# Mutating a nanobody against a NUMOD4 domain-containing protein

Our target is a NUMOD4 domain-containing protein from Thermoactinomyces, or possibly one domain of it: MIDRQLLERWEPVKGYEGLYSISNYGRIRREQRVIINIRGNRQVIPEKILRPYYRRGWGKQITLRDRNGKVRTHLVDVLYRKHF

Our starting binder is a nanobody: QVQLQESGGGLVAAGGSLRLSCAASGNIDDDYIVGWYRQAPGKERELVASILAGEAANYADSVKGRFTISRDNAKNTVYLAMASLKPEDTAVYYCAAVDIDLLPWNGLGESSYDYWGQGTQVTVSS

In silico complex, binder last:
């Protein structure tokens, strides 16, 4: 049960620390980071609230990449329950 | 899934111009980095230009001032305008894309791009 009148708070997504966070409102955020491109230039990738997609009959889904480069699709409700 | 298809290559005289197109199937929008790479025979594939919406484009030193990368989100297409072409620009040109929501942790290099086109040949005659 989510009370939308509570202040939004964020937790690192387990297994994705420093990369993605999830809030008590069920939102998922890409964290800001600085990357160095192949030419050696600094590029800031800003934080952003990610847009989940819907699959009929399954609810909201989100795809994340971990530090090992592995791409996995998560059900947002399942991910939420792991943190709240 | 994103599929990329390059077009606009061909044979051109030195000093001439070409415009390459990278058309995408599937949604590439402001959340993708799109890059153009090229590979001449016997050489390693090298970055030519890259673009991310809201940022200045990046160019290899060898093409800066001669090439311009641009994006048309309505057409789901990225362009490489090539001017003042030289014989050393002869190569197969590839477009590549990666979703910035899924960027690898270790930075942006050739291996960071998840989607690649088949390539288009550019041949610059002397």
């Amino acid at each position: 049960m989510i009370d939308r009148q509570l202040l939004e708070r964020w937790e690192p997504v387990k297994g994705y620390e420093g990369l993605y966070s999830i809030s008590n409102y069920g939102r998922i955020r890409r964290e800001q980071r600085v990357i160095i491109n192949i030419r050696g230039n600094r590029q800031v990738i800003p934080e952003k609230i990610l847009r989940p997609y819907y699959r009929r009959g399954w609810g909201k889904q989100i795809t994340l990449r971990d530090r090992n480069g592995k791409v996995r699709t998560h059900l947002v409700d399942v991910l939420y329950r792991k943190h709240f | 899934q994103v599929q990329l298809q390059e077009s606009g290559g061909g044979l051109v005289a030195a000093g001439g111009s070409l415009r390459l197109s990278c058309a995408a199937s599937g949604n590439i929008d402001d959340d993708y980095i799109v890059g153009w790479y090229r590979q001449a025979p016997g050489k390693e594939r090298e970055l030519v230009a890259s673009i991310l919406a809201g940022e200045a484009a990046n160019y290899a030193d060898s093409v800066k001032g001669r090439f311009t990368i641009s994006r048309d989100n309505a057409k789901n297409t990225v362009y490489l305008a090539m001017a003042s072409l030289k014989p050393e620009d002869t190569a197969v040109y590839y477009c590549a894309a990666v979703d910035i929501d899924l960027l690898p942790w270790n930075g942006l290099g050739e291996s960071s791009y998840d989607y690649w086109g088949q390539g288009t040949q550019v041949t610059v005659s002397s």

The site is mostly strands, with some loops. It mixes basic target residues, such as R30, R33, K48 and R65, with hydrophobic ones, such as L19, I35 and L64. The nanobody meets it mainly through its CDR3 loop.

Numbering runs sequentially along each chain, and residues are the binder's unless we assign them to the target. Every structure and outcome here comes from computer prediction, and none from measurement. Each variant is built on the best design so far, which we call the baseline, and compared with it.

Variant 1. We begin with D31R and Y59F, and predicted affinity increases. In CDR1, D31 forms a salt bridge with target K48, which arginine only grazes. In CDR2, F59 brushes target I38 and R39, where tyrosine brushes R39 alone. Elsewhere, D61 loses its salt bridge to target R39, and I100 leaves target R30. These contacts do not explain the gain, but both mutations go forward.

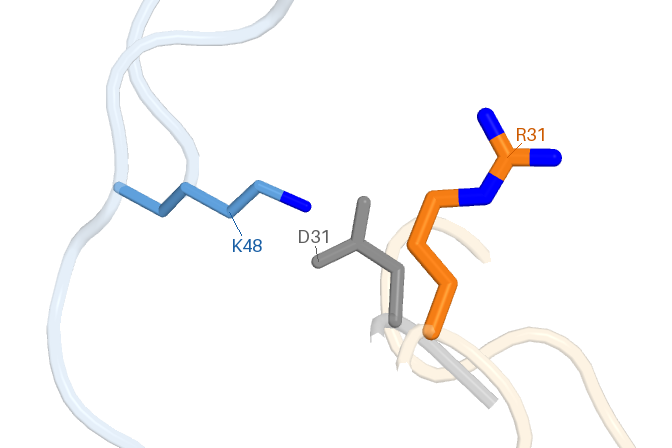
D31R beside target K48, with the old side chain in gray, the new one in orange and the target in blue. Throughout, dashed lines are the polar contacts of just the one model drawn; the text follows the consensus of the predictions, so the two can differ.

Variant 2. With E55D and L102N, the modelled interaction gets much weaker. E55, in CDR2, only skims target Q43 and V44. L102, in CDR3, nestles against target T63, L64 and R65, with a backbone hydrogen bond to the last. The variant has no reliable pose, plausibly because a polar amide replaces leucine's packing surface poorly. We keep the baseline.

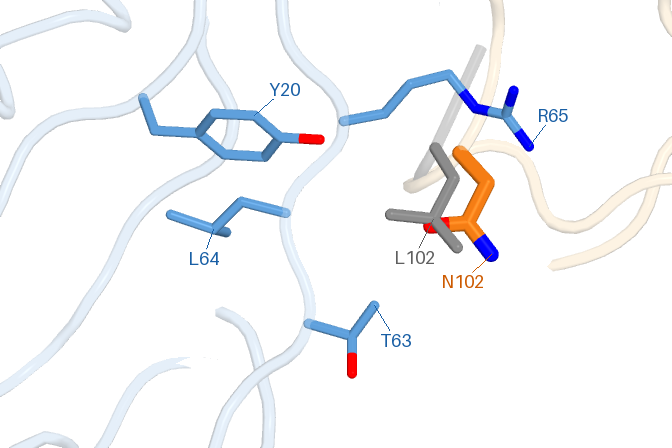
L102N with target Y20, T63, L64 and R65.

Variant 3. I100R with D101S is expected to reduce affinity sharply. In the baseline, I100 rests against target I45, while D101 forms salt bridges with target R30 and K48. Adding positive charge and removing negative charge probably suits this basic patch badly, though the new pose is too uncertain to inspect.

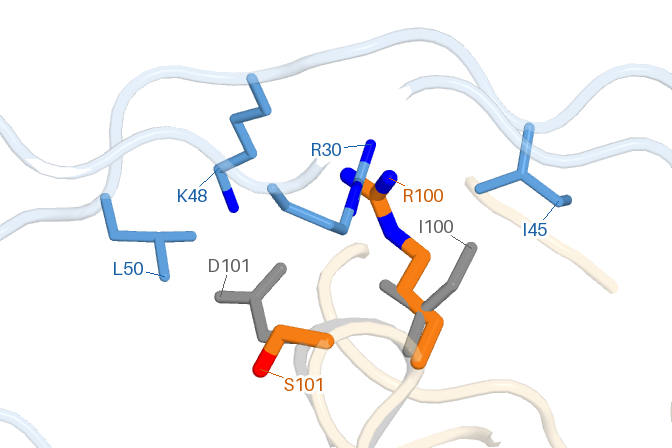
I100R and D101S, overlaid on the baseline pose, with target R30, I45, K48 and L50.

Variant 4. Now take E55R and L102V: predicted affinity decreases steeply. Valine is hydrophobic, but it is shorter than leucine and branches next to the backbone, so it may fit poorly against target T63, L64 and R65. No dependable pose emerges to test that idea.

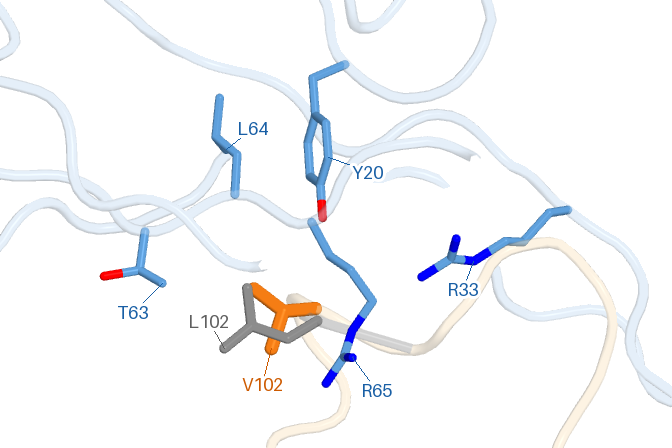
L102V among target Y20, R33, T63, L64 and R65.

Variant 5. When we combine A53L, E55Y and W105Y, the modelled interaction gets stronger. Y105 keeps tryptophan's packing against target L19 and R67 and its backbone hydrogen bond to target R33, and adds a hydrogen bond to target R67. Position 53 makes no lasting contact either way, and Y55 merely brushes target Q43. The new bond may help, but we cannot divide the credit. All three mutations join the baseline.

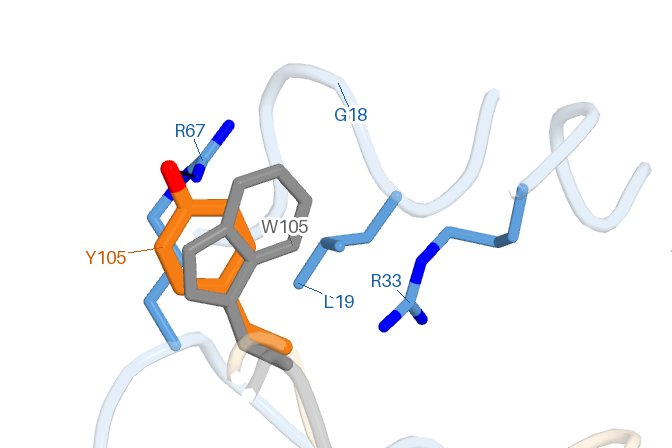
W105Y with target G18, L19, R33 and R67.

Variant 6. F59Y and L102S together bring a large decrease in predicted affinity. The complex can no longer be placed with confidence. F59 has only glancing contacts, so the likelier cause is that a small, polar serine cannot replace leucine along target T63 to R65.

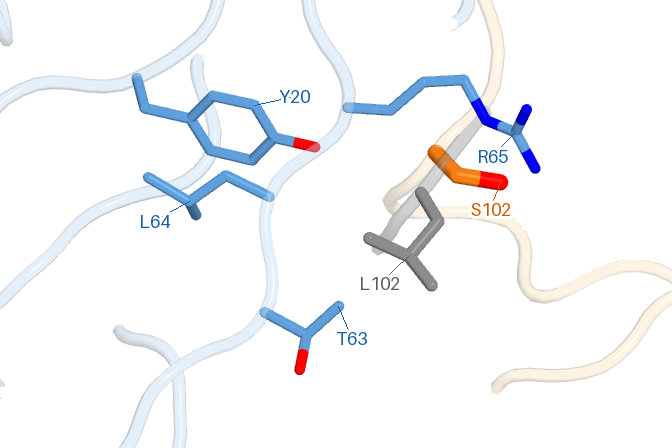
L102S, overlaid on the baseline pose, with target Y20, T63, L64 and R65.

Variant 7. Here we have N58D, L102F and L103V, and the modelled interaction becomes far weaker. In the baseline, N58 lies against target N37 and I38, hydrogen bonding to the former, and L103 makes a backbone hydrogen bond to target R33. Phenylalanine may be too bulky at 102, but three mutations and an unresolved pose leave the cause open.

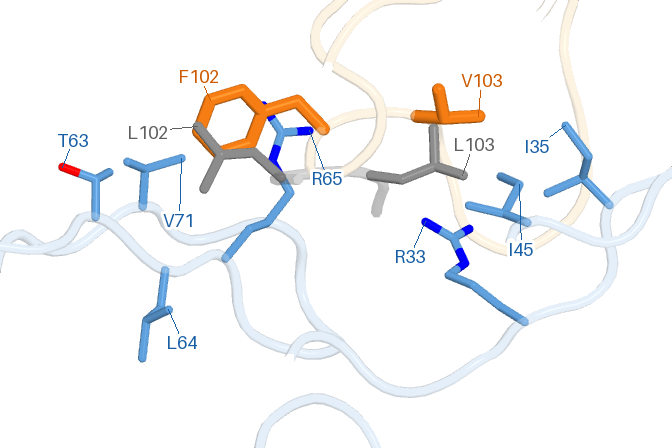
L102F and L103V with target residues including R33, I35, T63, L64 and R65.

Variant 8. Pairing F59Y with L102I is expected to reduce affinity. Isoleucine retains the backbone hydrogen bond and the packing with target L64 and R65, but loses target T63. Y59 gives up a faint contact with target I38. The loss is milder than with F59Y and L102S, which suggests that a leucine-sized hydrophobic group matters here. The baseline stands.

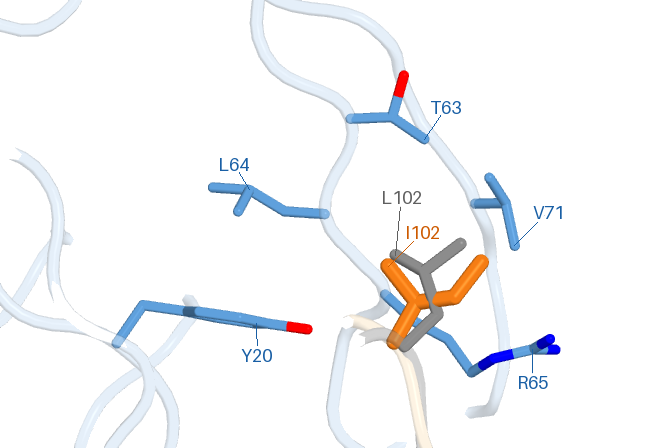
L102I with target Y20, T63, L64, R65 and V71.

Variant 9. Further along CDR3 come L108N and D114E, and predicted affinity decreases greatly. Before mutation, L108 leans on target I35 and D114 forms a salt bridge with target R65; afterwards, we have no trustworthy pose. Asparagine may sacrifice hydrophobic contact, or the longer glutamate may misplace the charge.

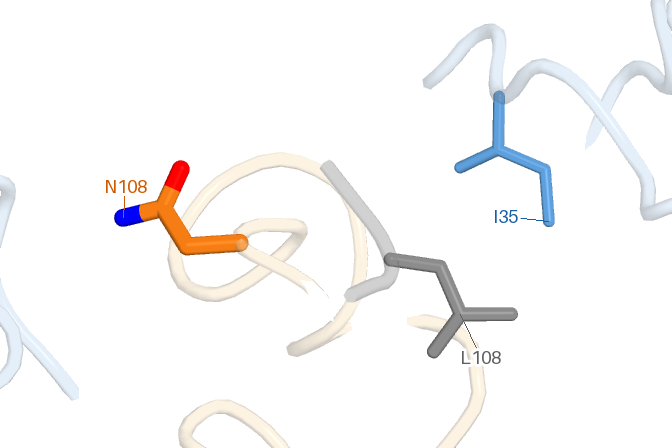
L108N, overlaid on the baseline pose, beside target I35.

Variant 10. G107I with L108I is expected to enhance affinity. The pose shifts, and I108 keeps the contact with target I35 while gaining backbone-to-backbone hydrogen bonds with target I36 and I38. Position 107 trades a light touch on target R33 for one on target I36. Isoleucine favors an extended backbone, which may help this stretch pair with the target strand.

Elsewhere, N106 gains a hydrogen bond to target R33, P104 reaches target D66, N58 exchanges target N37 for N41, and framework L47 leaves target I38. We carry both mutations forward.

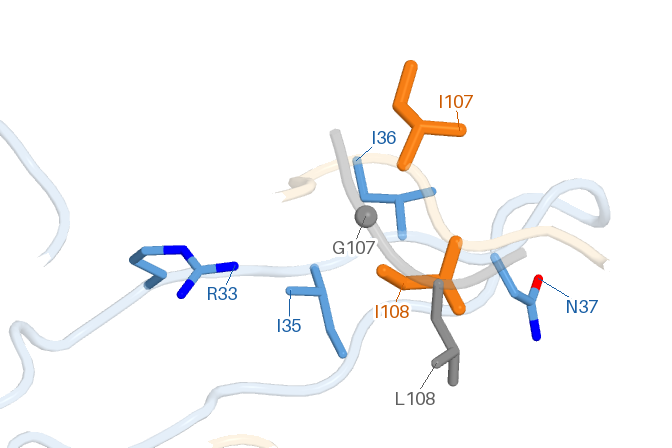
G107I and L108I with target R33, I35, I36 and N37.

Variant 11. With N106V and D114F, predicted affinity drops a long way. Valine cannot supply asparagine's side-chain hydrogen bond to target R33, and phenylalanine cannot form the salt bridge with target R65. Either loss could be why no convincing pose appears.

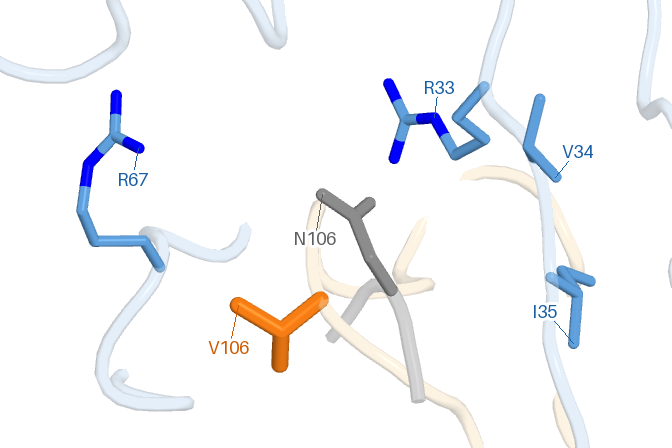
N106V with target R33, V34, I35 and R67.

Variant 12. Next are R31D and Y55R, and the modelled interaction gets stronger. R31 holds a positive charge near target K48, whereas aspartate packs against that lysine and forms salt bridges with both it and target R30. Position 55 stays peripheral. Charge matching is a reasonable explanation, although variant 1 improves with the opposite swap, perhaps because of Y59F or its different setting. Both mutations enter the baseline.

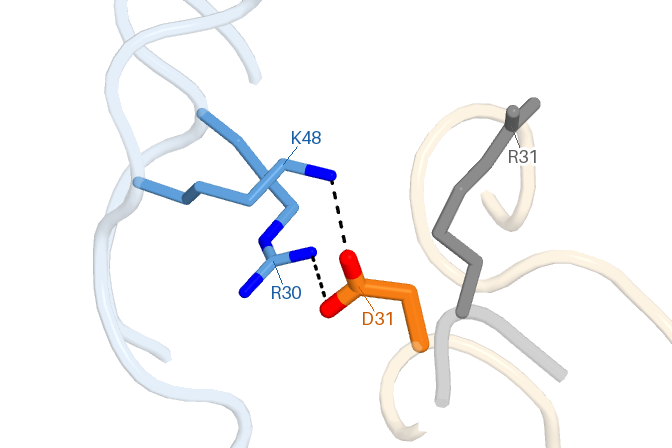
R31D with target R30 and K48.

Variant 13. S50N, P104D and I107K are expected to reduce affinity greatly. S50 and I107 hardly reach the target, but P104 sits against target R65 and D66, with a backbone hydrogen bond to target R67. The new pose is uncertain. Losing proline's rigidity, or placing an acid beside target D66, could contribute.

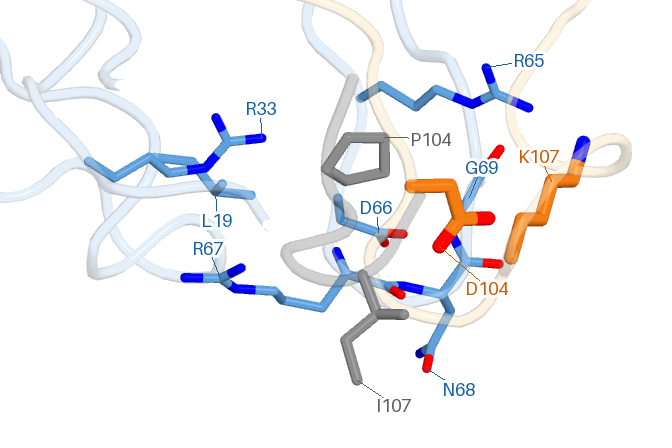
P104D and I107K, overlaid on the baseline pose, with target residues including R33, R65, D66 and R67.

Variant 14. Under P104W and I108S, the modelled interaction gets much weaker. The pose moves, and tryptophan lies against target R65 and G69 without proline's hydrogen bond to target R67. S108 loses the packing against target I35 and the backbone pairing, and D31 loses its salt bridge to target R30. Both mutated sites are disturbed, so we cannot single one out.

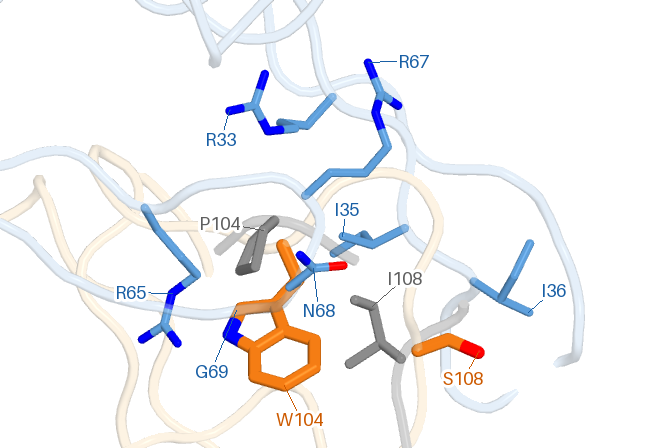
P104W and I108S with target residues including I35, I36, R65, R67 and G69.

Variant 15. Consider P104L with N106L: predicted affinity decreases sharply. L104 finds target L19 and R67 but gives up proline's backbone hydrogen bond. L106 loses asparagine's hydrogen bonds to target R33 and I36, and I108 loses its backbone bond to target I38. New packing, including Y105 against target V34, apparently cannot compensate.

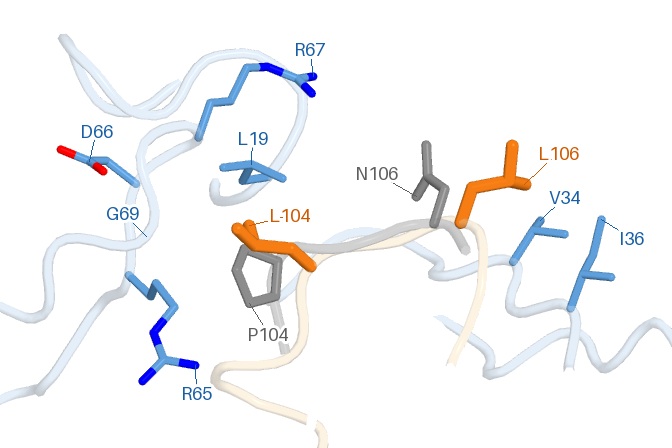
P104L and N106L with target residues including L19, V34, I36 and R67.

Variant 16. I100Q and I107D make the modelled interaction far weaker. In this baseline, I100 packs against target R30 and I45, while I107 just grazes target I36. Polar replacements may cost packing or change the loop's shape, but there is no credible pose to tell us.

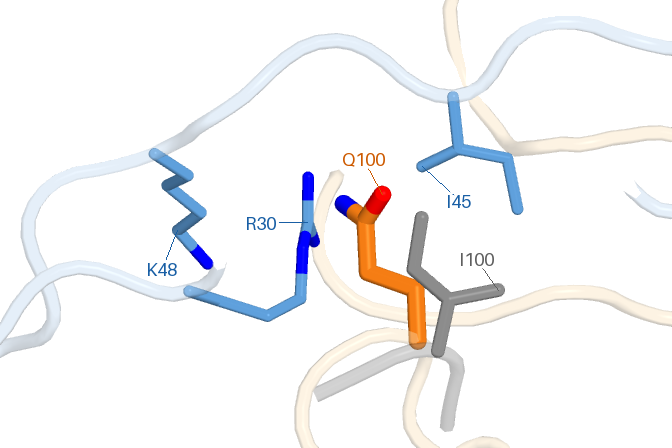
I100Q with target R30, I45 and K48.

Variant 17. P104L combined with I107D is expected to cut affinity severely. Leucine contacts target L19, R65 and R67, again without the backbone hydrogen bond, and D107 remains marginal. D31 loses its salt bridge to target R30, and N106 its hydrogen bond to target R33. Such scattered losses suggest that the binder seats differently.

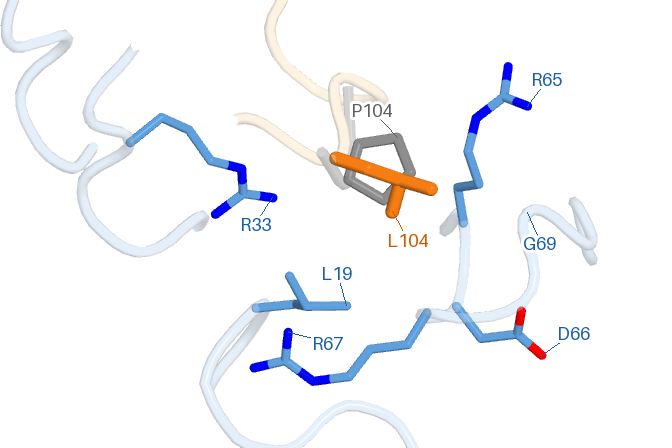
P104L with target L19, R33, R65, D66, R67 and G69.

Variant 18. For R55K with D101Q, predicted affinity decreases steeply. Lysine preserves the charge at a peripheral position, while glutamine removes the charge that pairs with target R30 and K48. The latter is the likelier cause, though the variant yields no reliable pose.

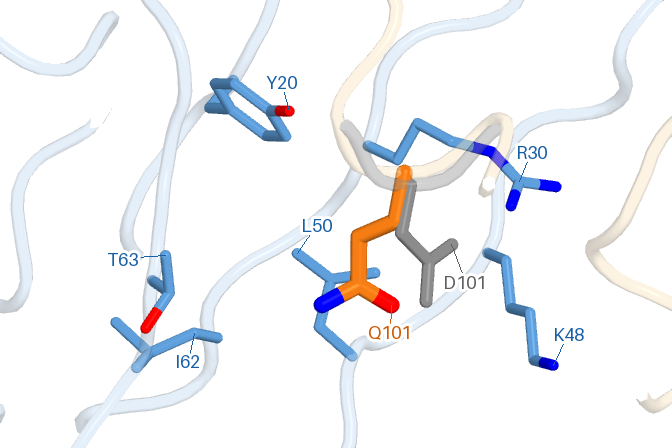
D101Q with target residues including Y20, R30, K48 and L50.

Variant 19. With D101S and P104I, the modelled interaction gets much weaker. Serine keeps the backbone hydrogen bond to target Y20 and hydrogen bonds to target R30, but the salt bridges and the packing against target L50 disappear. I104 contacts target L19, R65 and R67 without proline's backbone bond, and N106 loses its bond to target R33. Lost charge and altered loop shape may both contribute.

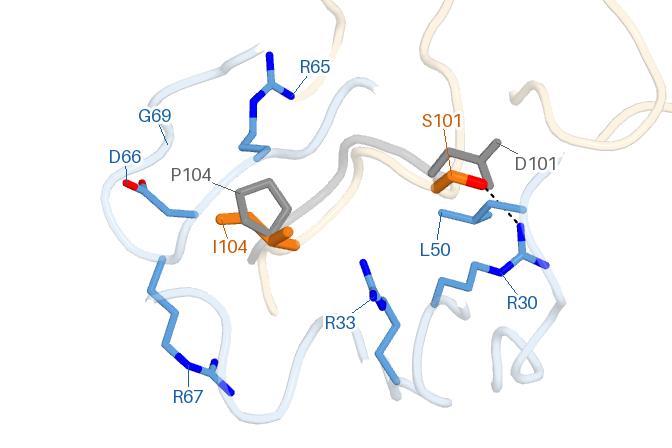
D101S and P104I with target residues including R30, L50, R65 and R67.

The best design overall is variant 12, with a confidently modelled interface and a predicted interaction far stronger than at the start. It carries A53L, E55R, Y59F, W105Y, G107I and L108I, with position 31 back to aspartate.

Its sequence is: QVQLQESGGGLVAAGGSLRLSCAASGNIDDDYIVGWYRQAPGKERELVASILLGRAANFADSVKGRFTISRDNAKNTVYLAMASLKPEDTAVYYCAAVDIDLLPYNIIGESSYDYWGQGTQVTVSS

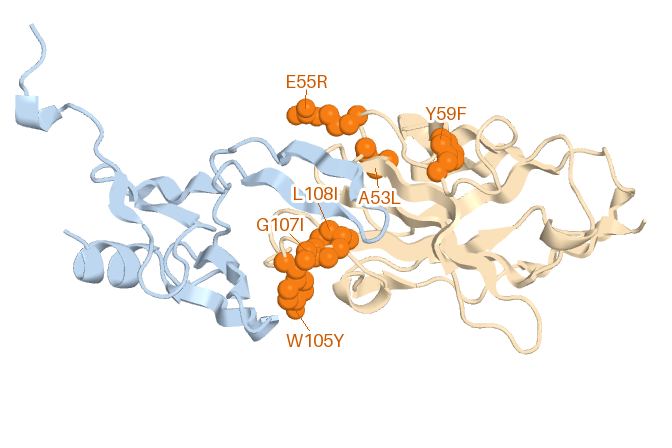
The final complex, with the target in pale blue, the binder in pale orange and side chains that differ from the start as orange spheres.

So what does this target want? Our mutations come in groups, so individual preferences are inferences. The predictions favor acids facing its basic residues: D101, and more tentatively D31, at target R30 and K48, and D114 at target R65. They favor well-fitted hydrophobic groups, with I100 against target R30 and I45, leucine at 102 along target T63 to R65, and I108 against target I35.

They also favor a CDR3 shaped for hydrogen bonding, with proline at 104, and N106 and I108 pairing with the target backbone. Peripheral position 55 accepts quite different side chains. What the predictions discourage is neutralizing D101, putting polar residues at 100, 102 or 108, reshaping L102, or trading the hydrogen bonds at 104 and 106 for hydrophobic bulk.